Interviewer: What is the target?

Designer: Bacterial ribose 5-phosphate isomerase B, a sugar-phosphate enzyme. Nothing here is assayed: structures and outcomes alike are computed.

Interviewer: The target sequence is: MKIALGCDHIVTEIKDEVHQYLLSLGHEVIDCGTHDKERTHYPIYALKVAQHVANHSVERGIVICGTGVGISVSATKVKGTRVVLTRDAYTARMAREKYDANVLGMGGRIVGMGLMQEIIDTFLATKYTEKNTKFIQSIEQLETHKDVPQLEIFDEYLQRWEAGHYTDS

The starting minibinder is: SDDDYDDDNFTEEEEALYEIFYPAARAGEVTAIEVVIFLEYVIGYSEEEAQRLILRFLRRYLRRVAEEQ

Predicted complex (target, then binder):
Amino acid sequence: MKIALGCDHIVTEIKDEVHQYLLSLGHEVIDCGTHDKERTHYPIYALKVAQHVANHSVERGIVICGTGVGISVSATKVKGTRVVLTRDAYTARMAREKYDANVLGMGGRIVGMGLMQEIIDTFLATKYTEKNTKFIQSIEQLETHKDVPQLEIFDEYLQRWEAGHYTDS
Amino acid sequence: SDDDYDDDNFTEEEEALYEIFYPAARAGEVTAIEVVIFLEYVIGYSEEEAQRLILRFLRRYLRRVAEEQ
Repeated sequence: MKIALGCDHIVTEIKDEVHQYLLSLGHEVIDCGTHDKERTHYPIYALKVAQHVANHSVERGIVICGTGVGISVSATKVKGTRVVLTRDAYTARMAREKYDANVLGMGGRIVGMGLMQEIIDTFLATKYTEKNTKFIQSIEQLETHKDVPQLEIFDEYLQRWEAGHYTDS
Repeated sequence: SDDDYDDDNFTEEEEALYEIFYPAARAGEVTAIEVVIFLEYVIGYSEEEAQRLILRFLRRYLRRVAEEQ
């Protein structure tokens, strides 16, 4: 299966373990980053993963940060994503089976690797039943997902960074 | 319109549930999918009832967020 994977700098090592796990199962992985422990802007990596999912270059997205919250919220802003943030395999299965979730969010500081692997296995293996398509469309219509070009969101964030709004001093 | 306002006519239980989920959703700690699963499997609504309720919650949530900006 083709999978896009992304994280912030807090959990780069955990993301690398997840990357190796997915490869060991025979999946194709697009590792969107980040790739080191230097402080970074997690919305960029959420956007990259979410856009791969939304444009169908991958089948599933997996996004990880410390709690999972910030990176999952950023991914939900991309039209065409359906994000589940979970700490258990049961919720992951229901999100896939009933609601066609296509991005999995997890907190790498919250969920241990053994449970994380179980959640991933369940998320990737569970098929959508195709029974709730009208409901999913209703949710998507209400959640005013902007059809925003990939570069526009990225450029706005970079402009704020370059203007010094996020300095450490 | 008055029809949109009538979608906010919640029972006492529904109001309590909305107030539990609102701050979590505002903080990005839950998604609509997670809430609908919770309503069905933890609270015990039928699938149809849970789906109808989350749509009403989401409409109220989005209106409230828009007004708070």

Where do they meet?

Designer: The binder's second and third helices and a loop cover the target's strand from Arg82 to Leu85, the helix carrying Met94, Ala95, Lys98 and Tyr99, and another bearing Phe135, Ile139 and Leu142. Mutations are always in the binder, and each round is compared with the baseline, the best design so far.

Interviewer: We begin with p.Glu34Asn. Glu34 lies against target Leu85 and hydrogen-bonds to its backbone. How would this change the interaction?

Designer: It is predicted to strengthen it greatly, and becomes the baseline. Asn34 keeps those contacts, while binder Thr31 gains target Thr76 and binder Ile33 gains Val84 and Ala101, though binder Leu55 loses Leu142. A shorter, neutral side chain probably lets this end of the helix settle closer.

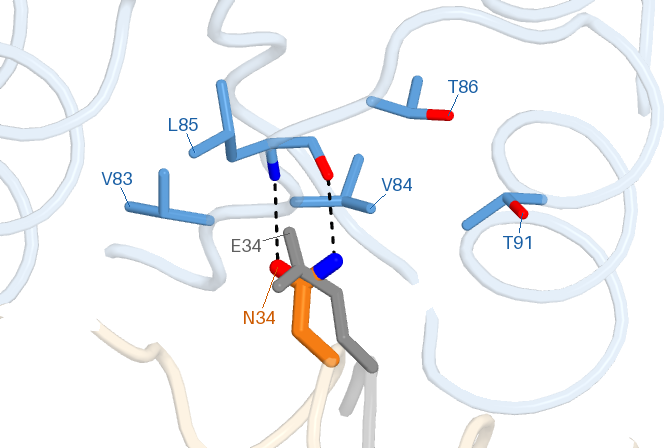
The p.Glu34Asn mutation beside target Val83, Val84 and Leu85, with the old side chain gray, the new orange and target residues blue. Here and below, any dashes link polar atoms that lie close in one sampled model; the text counts only contacts that most of the models share.

Interviewer: In the third helix, Gln51 hydrogen-bonds to target Tyr99 and Asn132 and touches Phe135. True or false: p.Gln51Ile would boost affinity.

Designer: False; predicted affinity drops sharply, and no reliable complex emerges. Isoleucine's side chain cannot make those hydrogen bonds, which is the likely cost.

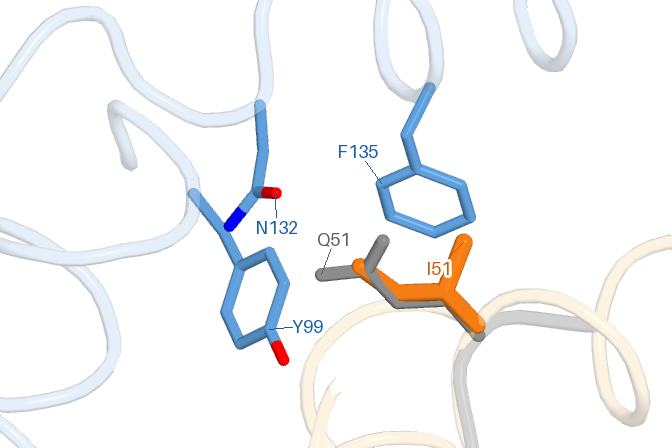
The p.Gln51Ile mutation with target Tyr99, Asn132 and Phe135.

Interviewer: Gly28, in the loop, only grazes target Val69 and Val73. Does p.Gly28Ala compromise binding?

Designer: No, it roughly matches the baseline in the prediction, and isn't kept. The added methyl group seems to fit, but contact remains faint.

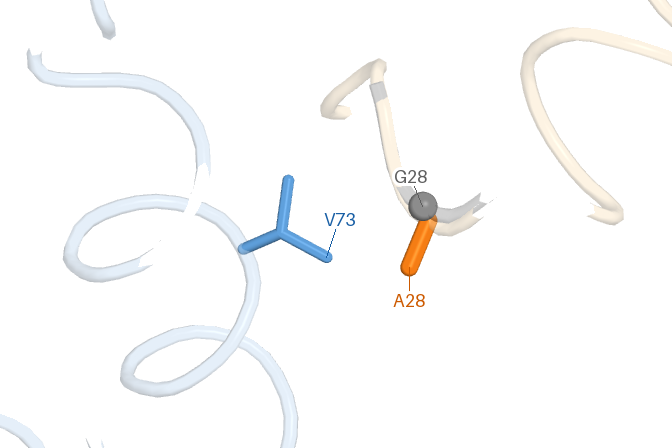
The p.Gly28Ala mutation near target Val73.

Interviewer: How would p.Glu29Thr with p.Gln51Met change things? Glu29 rests on target Val69, and Gln51 links Tyr99 and Asn132.

Designer: They are expected to weaken binding greatly. Thr29 still meets Val69. Met51 touches Tyr99, Asn132 and Phe135 without hydrogen bonds, although binder Glu40 gains one to Tyr99. Position 51 again looks the likelier cause, but the pair isn't separated.

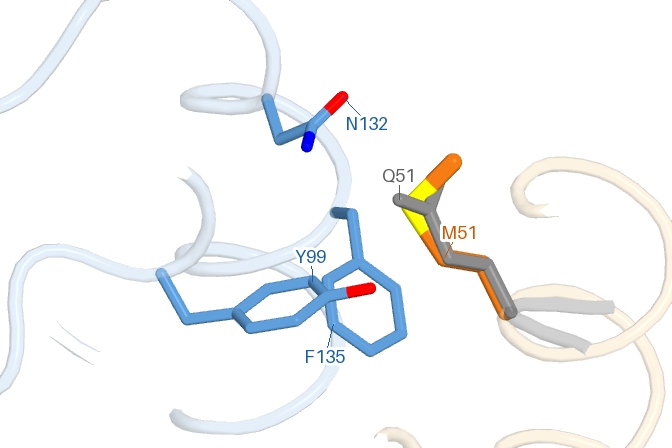
The p.Gln51Met mutation among target Tyr99, Asn132 and Phe135.

Interviewer: Glu40 and Glu47 form salt bridges with target Lys98, Glu47 also hydrogen-bonds to Asn132, and Leu58 touches Leu142. True or false: p.Glu40Asp, p.Glu47Leu and p.Leu58Glu together raise affinity.

Designer: False; computed affinity falls far, with no trustworthy binding arrangement. Shortening one acid, removing another and putting charge against a leucine could each contribute.

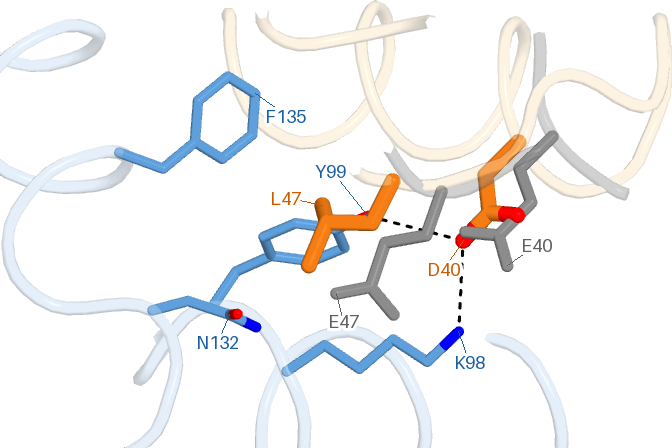
The p.Glu47Leu and p.Glu40Asp mutations around target Lys98, Tyr99 and Asn132.

Interviewer: Ala32 contacts target Ile139, and Ile54 contacts Phe135. Do p.Ala32Asp and p.Ile54Phe compromise binding?

Designer: No, they are a predicted improvement, and both enter the baseline. Phe54 spans Phe135 and Ile139, and binder Leu58 also reaches Ile139, while binder Glu29 slips away from Val69. Asp32 sits near the like-charged target Glu143. Fuller hydrophobic coverage may outweigh that repulsion, though neither mutation is tested alone.

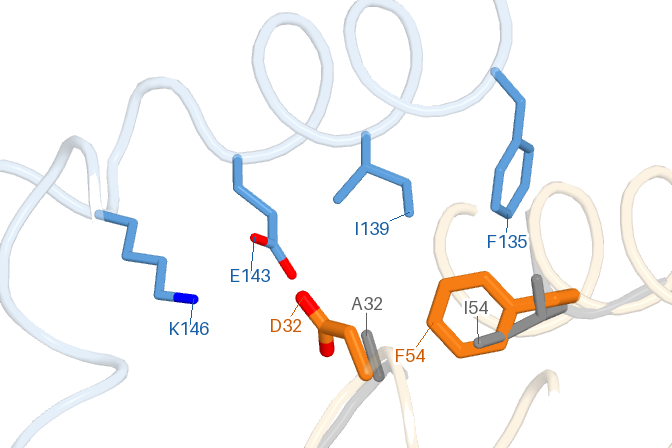
The p.Ile54Phe and p.Ala32Asp mutations with target Phe135, Ile139 and Glu143.

Interviewer: Next come p.Gly28Trp, p.Gln51Asn and p.Leu55Phe. Gly28 skims target Val69 and Val73, Gln51 bonds to Tyr99 and Asn132, and Leu55 meets Phe135 and Ser138. How would the interaction change?

Designer: It would weaken, by prediction. Trp28 reaches target Val73 and Lys77, Asn51 keeps the hydrogen bonds, and Phe55 trades Phe135 for Ile139 and Leu142. With contacts gained elsewhere too, the loss has no obvious explanation; the larger rings may fit awkwardly.

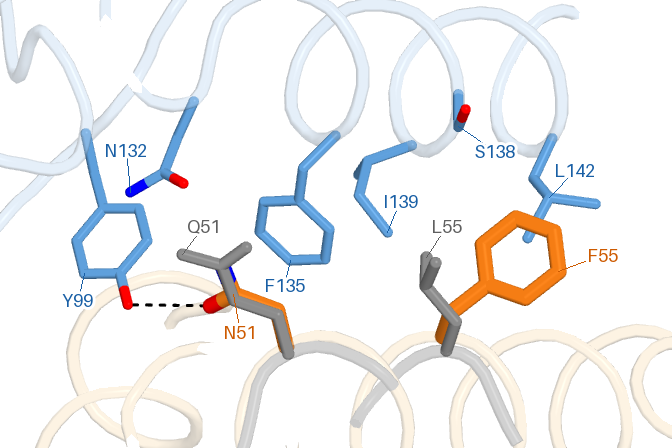
The p.Gln51Asn and p.Leu55Phe mutations beside target Tyr99, Asn132, Phe135 and Leu142.

Interviewer: Ile37 nestles among target Thr91, Met94, Ala95 and Tyr99, while Glu47 holds Lys98 and Asn132. True or false: p.Ile37Leu with p.Glu47Phe boosts affinity.

Designer: False; modelled affinity goes down steeply. Leu37 keeps only Ala95 and Tyr99. Phe47 touches its old partners without the salt bridge or hydrogen bond, and binder Gln51 loses its bond to Tyr99. Both shape fit and polar pairing appear to suffer.

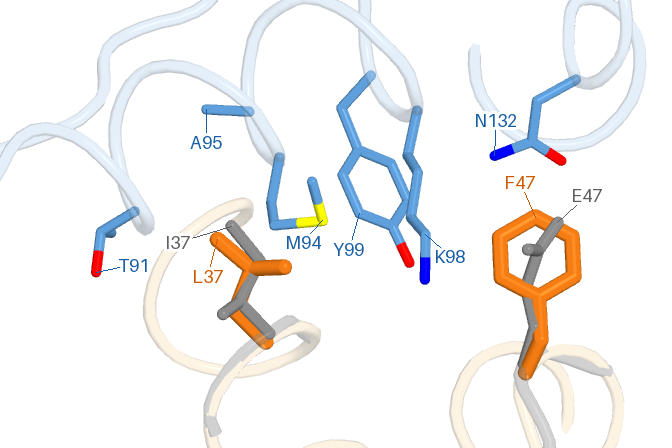
The p.Ile37Leu and p.Glu47Phe mutations with target Thr91, Met94, Lys98 and Asn132.

Interviewer: Pro23 has no lasting target contact, Val30 brushes target Val73, and Tyr41 leans on Tyr90. Do p.Pro23Ala, p.Val30Thr and p.Tyr41Glu compromise binding?

Designer: No, predicted binding improves, and all three join the baseline. Glu41 hydrogen-bonds to Tyr90 and lies against both it and Met94. Ala23 and Thr30 change no contacts, but alanine may steady the first helix, so the credit can't go to Glu41 alone.

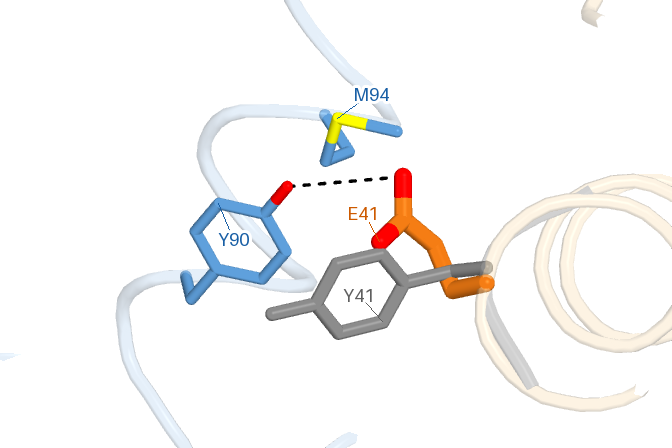
The p.Tyr41Glu mutation beside target Tyr90 and Met94.

Interviewer: How would p.Tyr5Asn, p.Ala25Gln and p.Val35Ala affect the interaction? None of those residues steadily touches the target.

Designer: The prediction is little change, so the baseline stands. The replacements also make no steady contact, which probably explains it, although binder Arg59 picks up target Leu142.

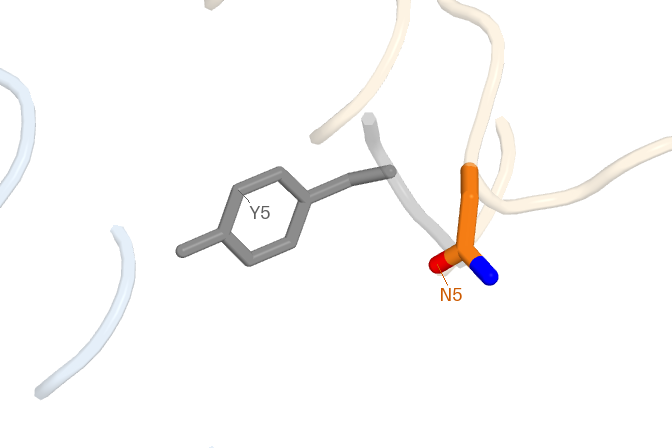
The p.Tyr5Asn mutation, with the old binder laid onto the new pose and no target residue close enough to draw.

Interviewer: Ile37 sits among target Thr91, Met94, Ala95 and Tyr99, Glu40 pairs with Lys98, and Leu62 touches Leu142. True or false: p.Ile37Ala, p.Glu40Val and p.Leu62Tyr increase affinity.

Designer: False; expected affinity is far lower, and the binder can't be placed with confidence. Alanine would likely leave a gap and valine cannot form a salt bridge; the tyrosine's share is unclear.

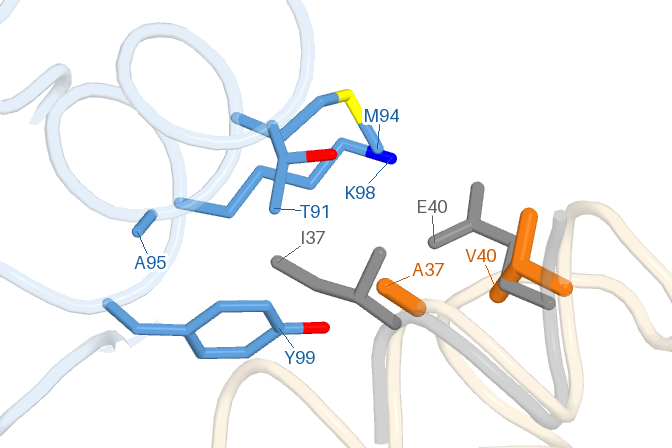
The p.Ile37Ala and p.Glu40Val mutations, laid onto the earlier design's pose, near target Met94, Ala95, Lys98 and Tyr99.

Interviewer: Ala25 in the first helix and Ser46 in a loop lack steady target contacts. Do p.Ala25Gln and p.Ser46Pro compromise binding?

Designer: No, computed binding about matches the baseline, and neither is retained. Binder Ile33 adds target Val83, but the new side chains stay clear of the interface and apparently matter little.

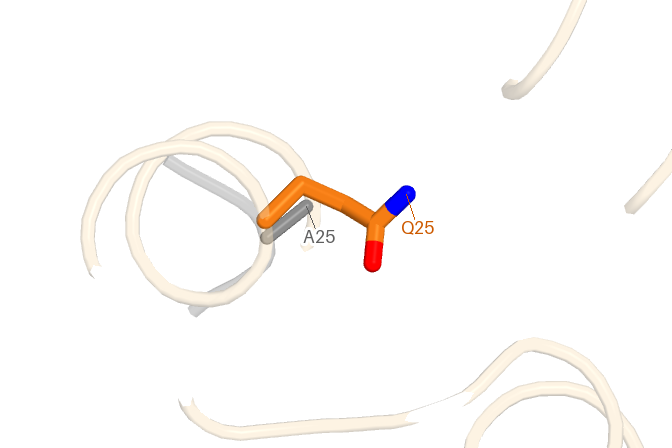
The p.Ala25Gln mutation, with no target residue close enough to draw.

Interviewer: And how would p.Ser46Pro do alongside p.Ile43Val? Ile43 has no steady partner on the target either.

Designer: Modelled binding hardly changes, and so the baseline stays. Neither replacement engages the target, and the loop again seems to tolerate proline.

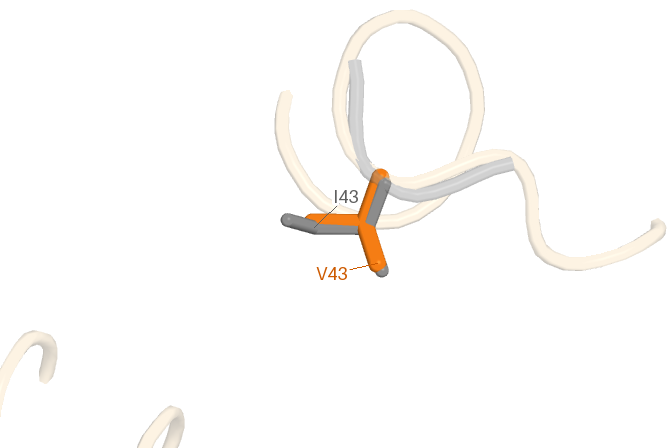
The p.Ile43Val mutation, with no target residue within drawing range.

Interviewer: Asn34 bonds to target Leu85's backbone, Glu47 to Lys98 and Asn132, and Gln51 to Tyr99 and Asn132. True or false: p.Asn34Asp, p.Glu47Val and p.Gln51Asn boost affinity.

Designer: False; predicted affinity plunges, and no dependable pose remains. Asn51 can keep its hydrogen bonds, as it did earlier, so suspicion falls more on the lost salt bridge at 47 and the return of charge at 34.

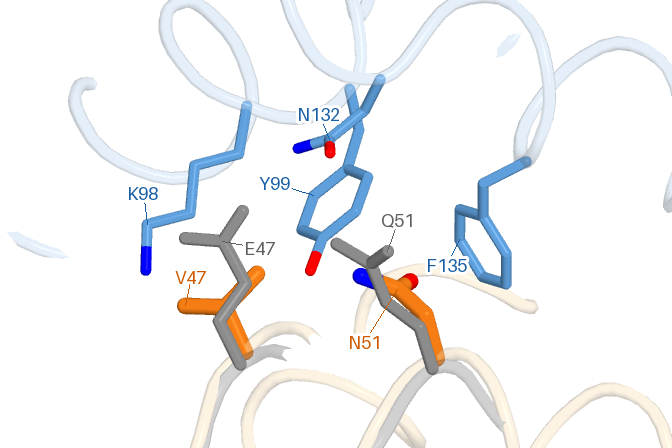
The p.Glu47Val and p.Gln51Asn mutations, laid onto the earlier design's pose, with target Lys98, Tyr99 and Asn132.

Interviewer: Thr30 grazes target Val73, Glu40 pairs with Lys98, and Leu62 meets Leu142. Do p.Thr30Gln, p.Glu40Ile and p.Leu62Phe compromise binding?

Designer: Yes, severely, according to the prediction. Gln30 stays marginal, and Ile40 only brushes target Met94 and Tyr99. Phe62 spreads over Leu142, Glu143 and His145, while binder Leu58 loses Glu143. The extra aromatic contact plausibly cannot repay the missing salt bridge.

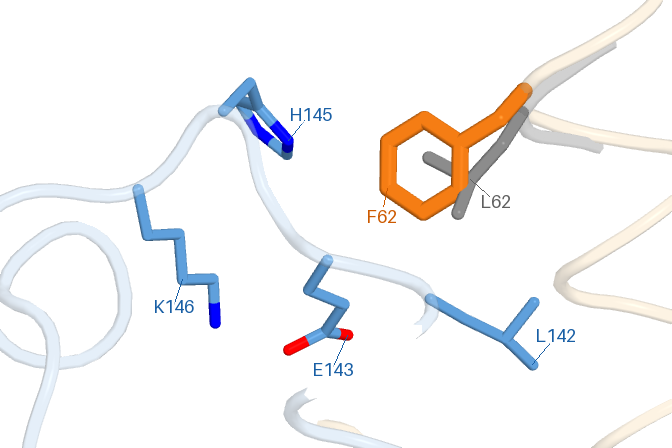
The p.Leu62Phe mutation against target Leu142, Glu143 and His145.

Interviewer: What would p.Glu12Pro, p.Glu29Leu and p.Val42Asp do to the interaction? Glu29 now just skims target Val69 and Val73; the others have no steady contact.

Designer: They are predicted to weaken it. Their contacts stay the same and binder Ile33 gains target Val83, so the interface doesn't explain it. Proline and aspartate can both unsettle helices, so the binder's own fold may suffer.

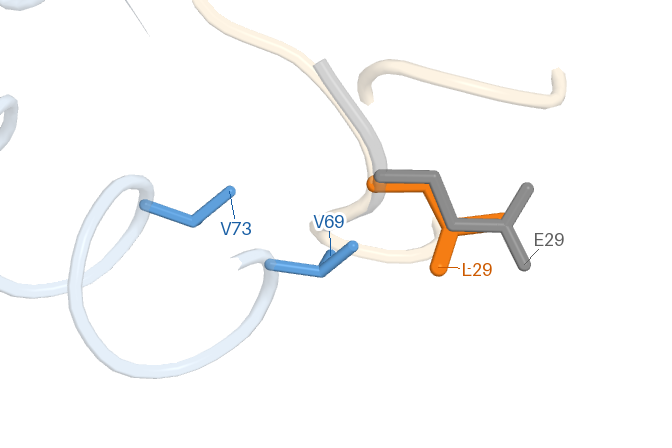
The p.Glu29Leu mutation near target Val69 and Val73.

Interviewer: Ser1 has no steady target contact, and Gly28 lightly meets target Val69 and Val73. True or false: p.Ser1Trp with p.Gly28Leu raises affinity.

Designer: False; computed affinity falls a long way. Trp1 finds no partner, while Leu28 presses against Val73 and Lys77, as tryptophan did. Since alanine is tolerated, bulk may crowd this loop, but neither large residue is tried alone.

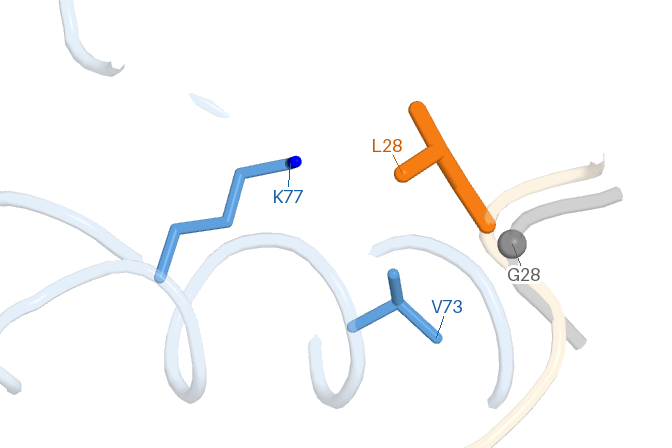
The p.Gly28Leu mutation beside target Val73 and Lys77.

Interviewer: Ile33 is surrounded by target Arg82, Val84, Ala95, Tyr99 and Ala101. Glu41 engages Tyr90 and Met94, and Leu62 touches Leu142. Do p.Ile33His, p.Glu41Asp and p.Leu62Met compromise binding?

Designer: Yes, the predicted loss is large. His33 keeps only Arg82 and Tyr99, Asp41 retains the hydrogen bond but loses its packing, and Met62 shifts to Glu143. Binder Thr31 no longer rests against Val83, though Arg59 gains Leu142. A polar ring probably suits Ile33's largely hydrophobic pocket poorly, but any of the mutations may contribute.

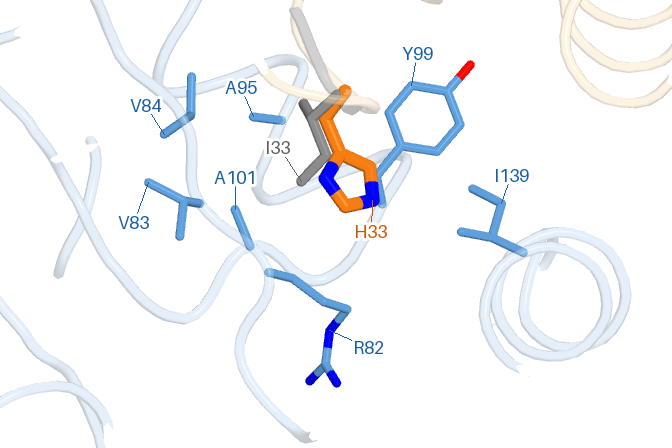
The p.Ile33His mutation among target Arg82, Val84, Ala95, Tyr99 and Ala101.

Interviewer: Which design comes out best overall?

Designer: The one from round nine, carrying p.Pro23Ala, p.Val30Thr, p.Ala32Asp, p.Glu34Asn, p.Tyr41Glu and p.Ile54Phe. It is predicted to bind far better than the start, with a confidently modelled interface.

Its sequence is: SDDDYDDDNFTEEEEALYEIFYAAARAGETTDINVVIFLEEVIGYSEEEAQRLFLRFLRRYLRRVAEEQ

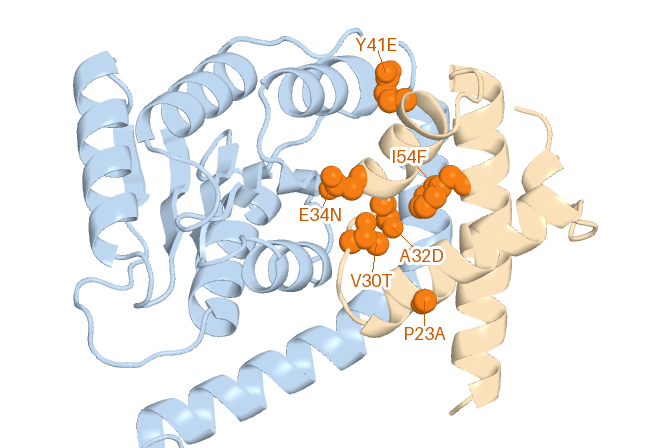
The whole final complex, with the target pale blue, the binder pale orange and side chains that differ from the start as orange spheres.

Interviewer: So what does this target want from a binder?

Designer: The predictions favor hydrophobic packing held by well-placed polar groups. The clearest evidence, from single mutations, supports asparagine over glutamate at binder position 34, against target Leu85's backbone, and a hydrogen-bonding glutamine over isoleucine at 51, between target Tyr99 and Asn132.

Combined mutations suggest keeping the binder's Ile33 and Ile37 around target Ala95 and Tyr99, Glu40 and Glu47 at target Lys98, and Glu41 at target Tyr90. Binder Thr31 bonds to target Val83's backbone, while Phe54 and the leucines at 55, 58 and 62 cover the target's Phe135, Ile139 and Leu142.

The predictions argue against hydrophobic replacements at 40, 47 and 51 and, less firmly, against reshaping the isoleucines, adding bulk at 28 or putting helix-disrupting residues into the helices. Extra contacts alone are no guarantee of stronger predicted binding.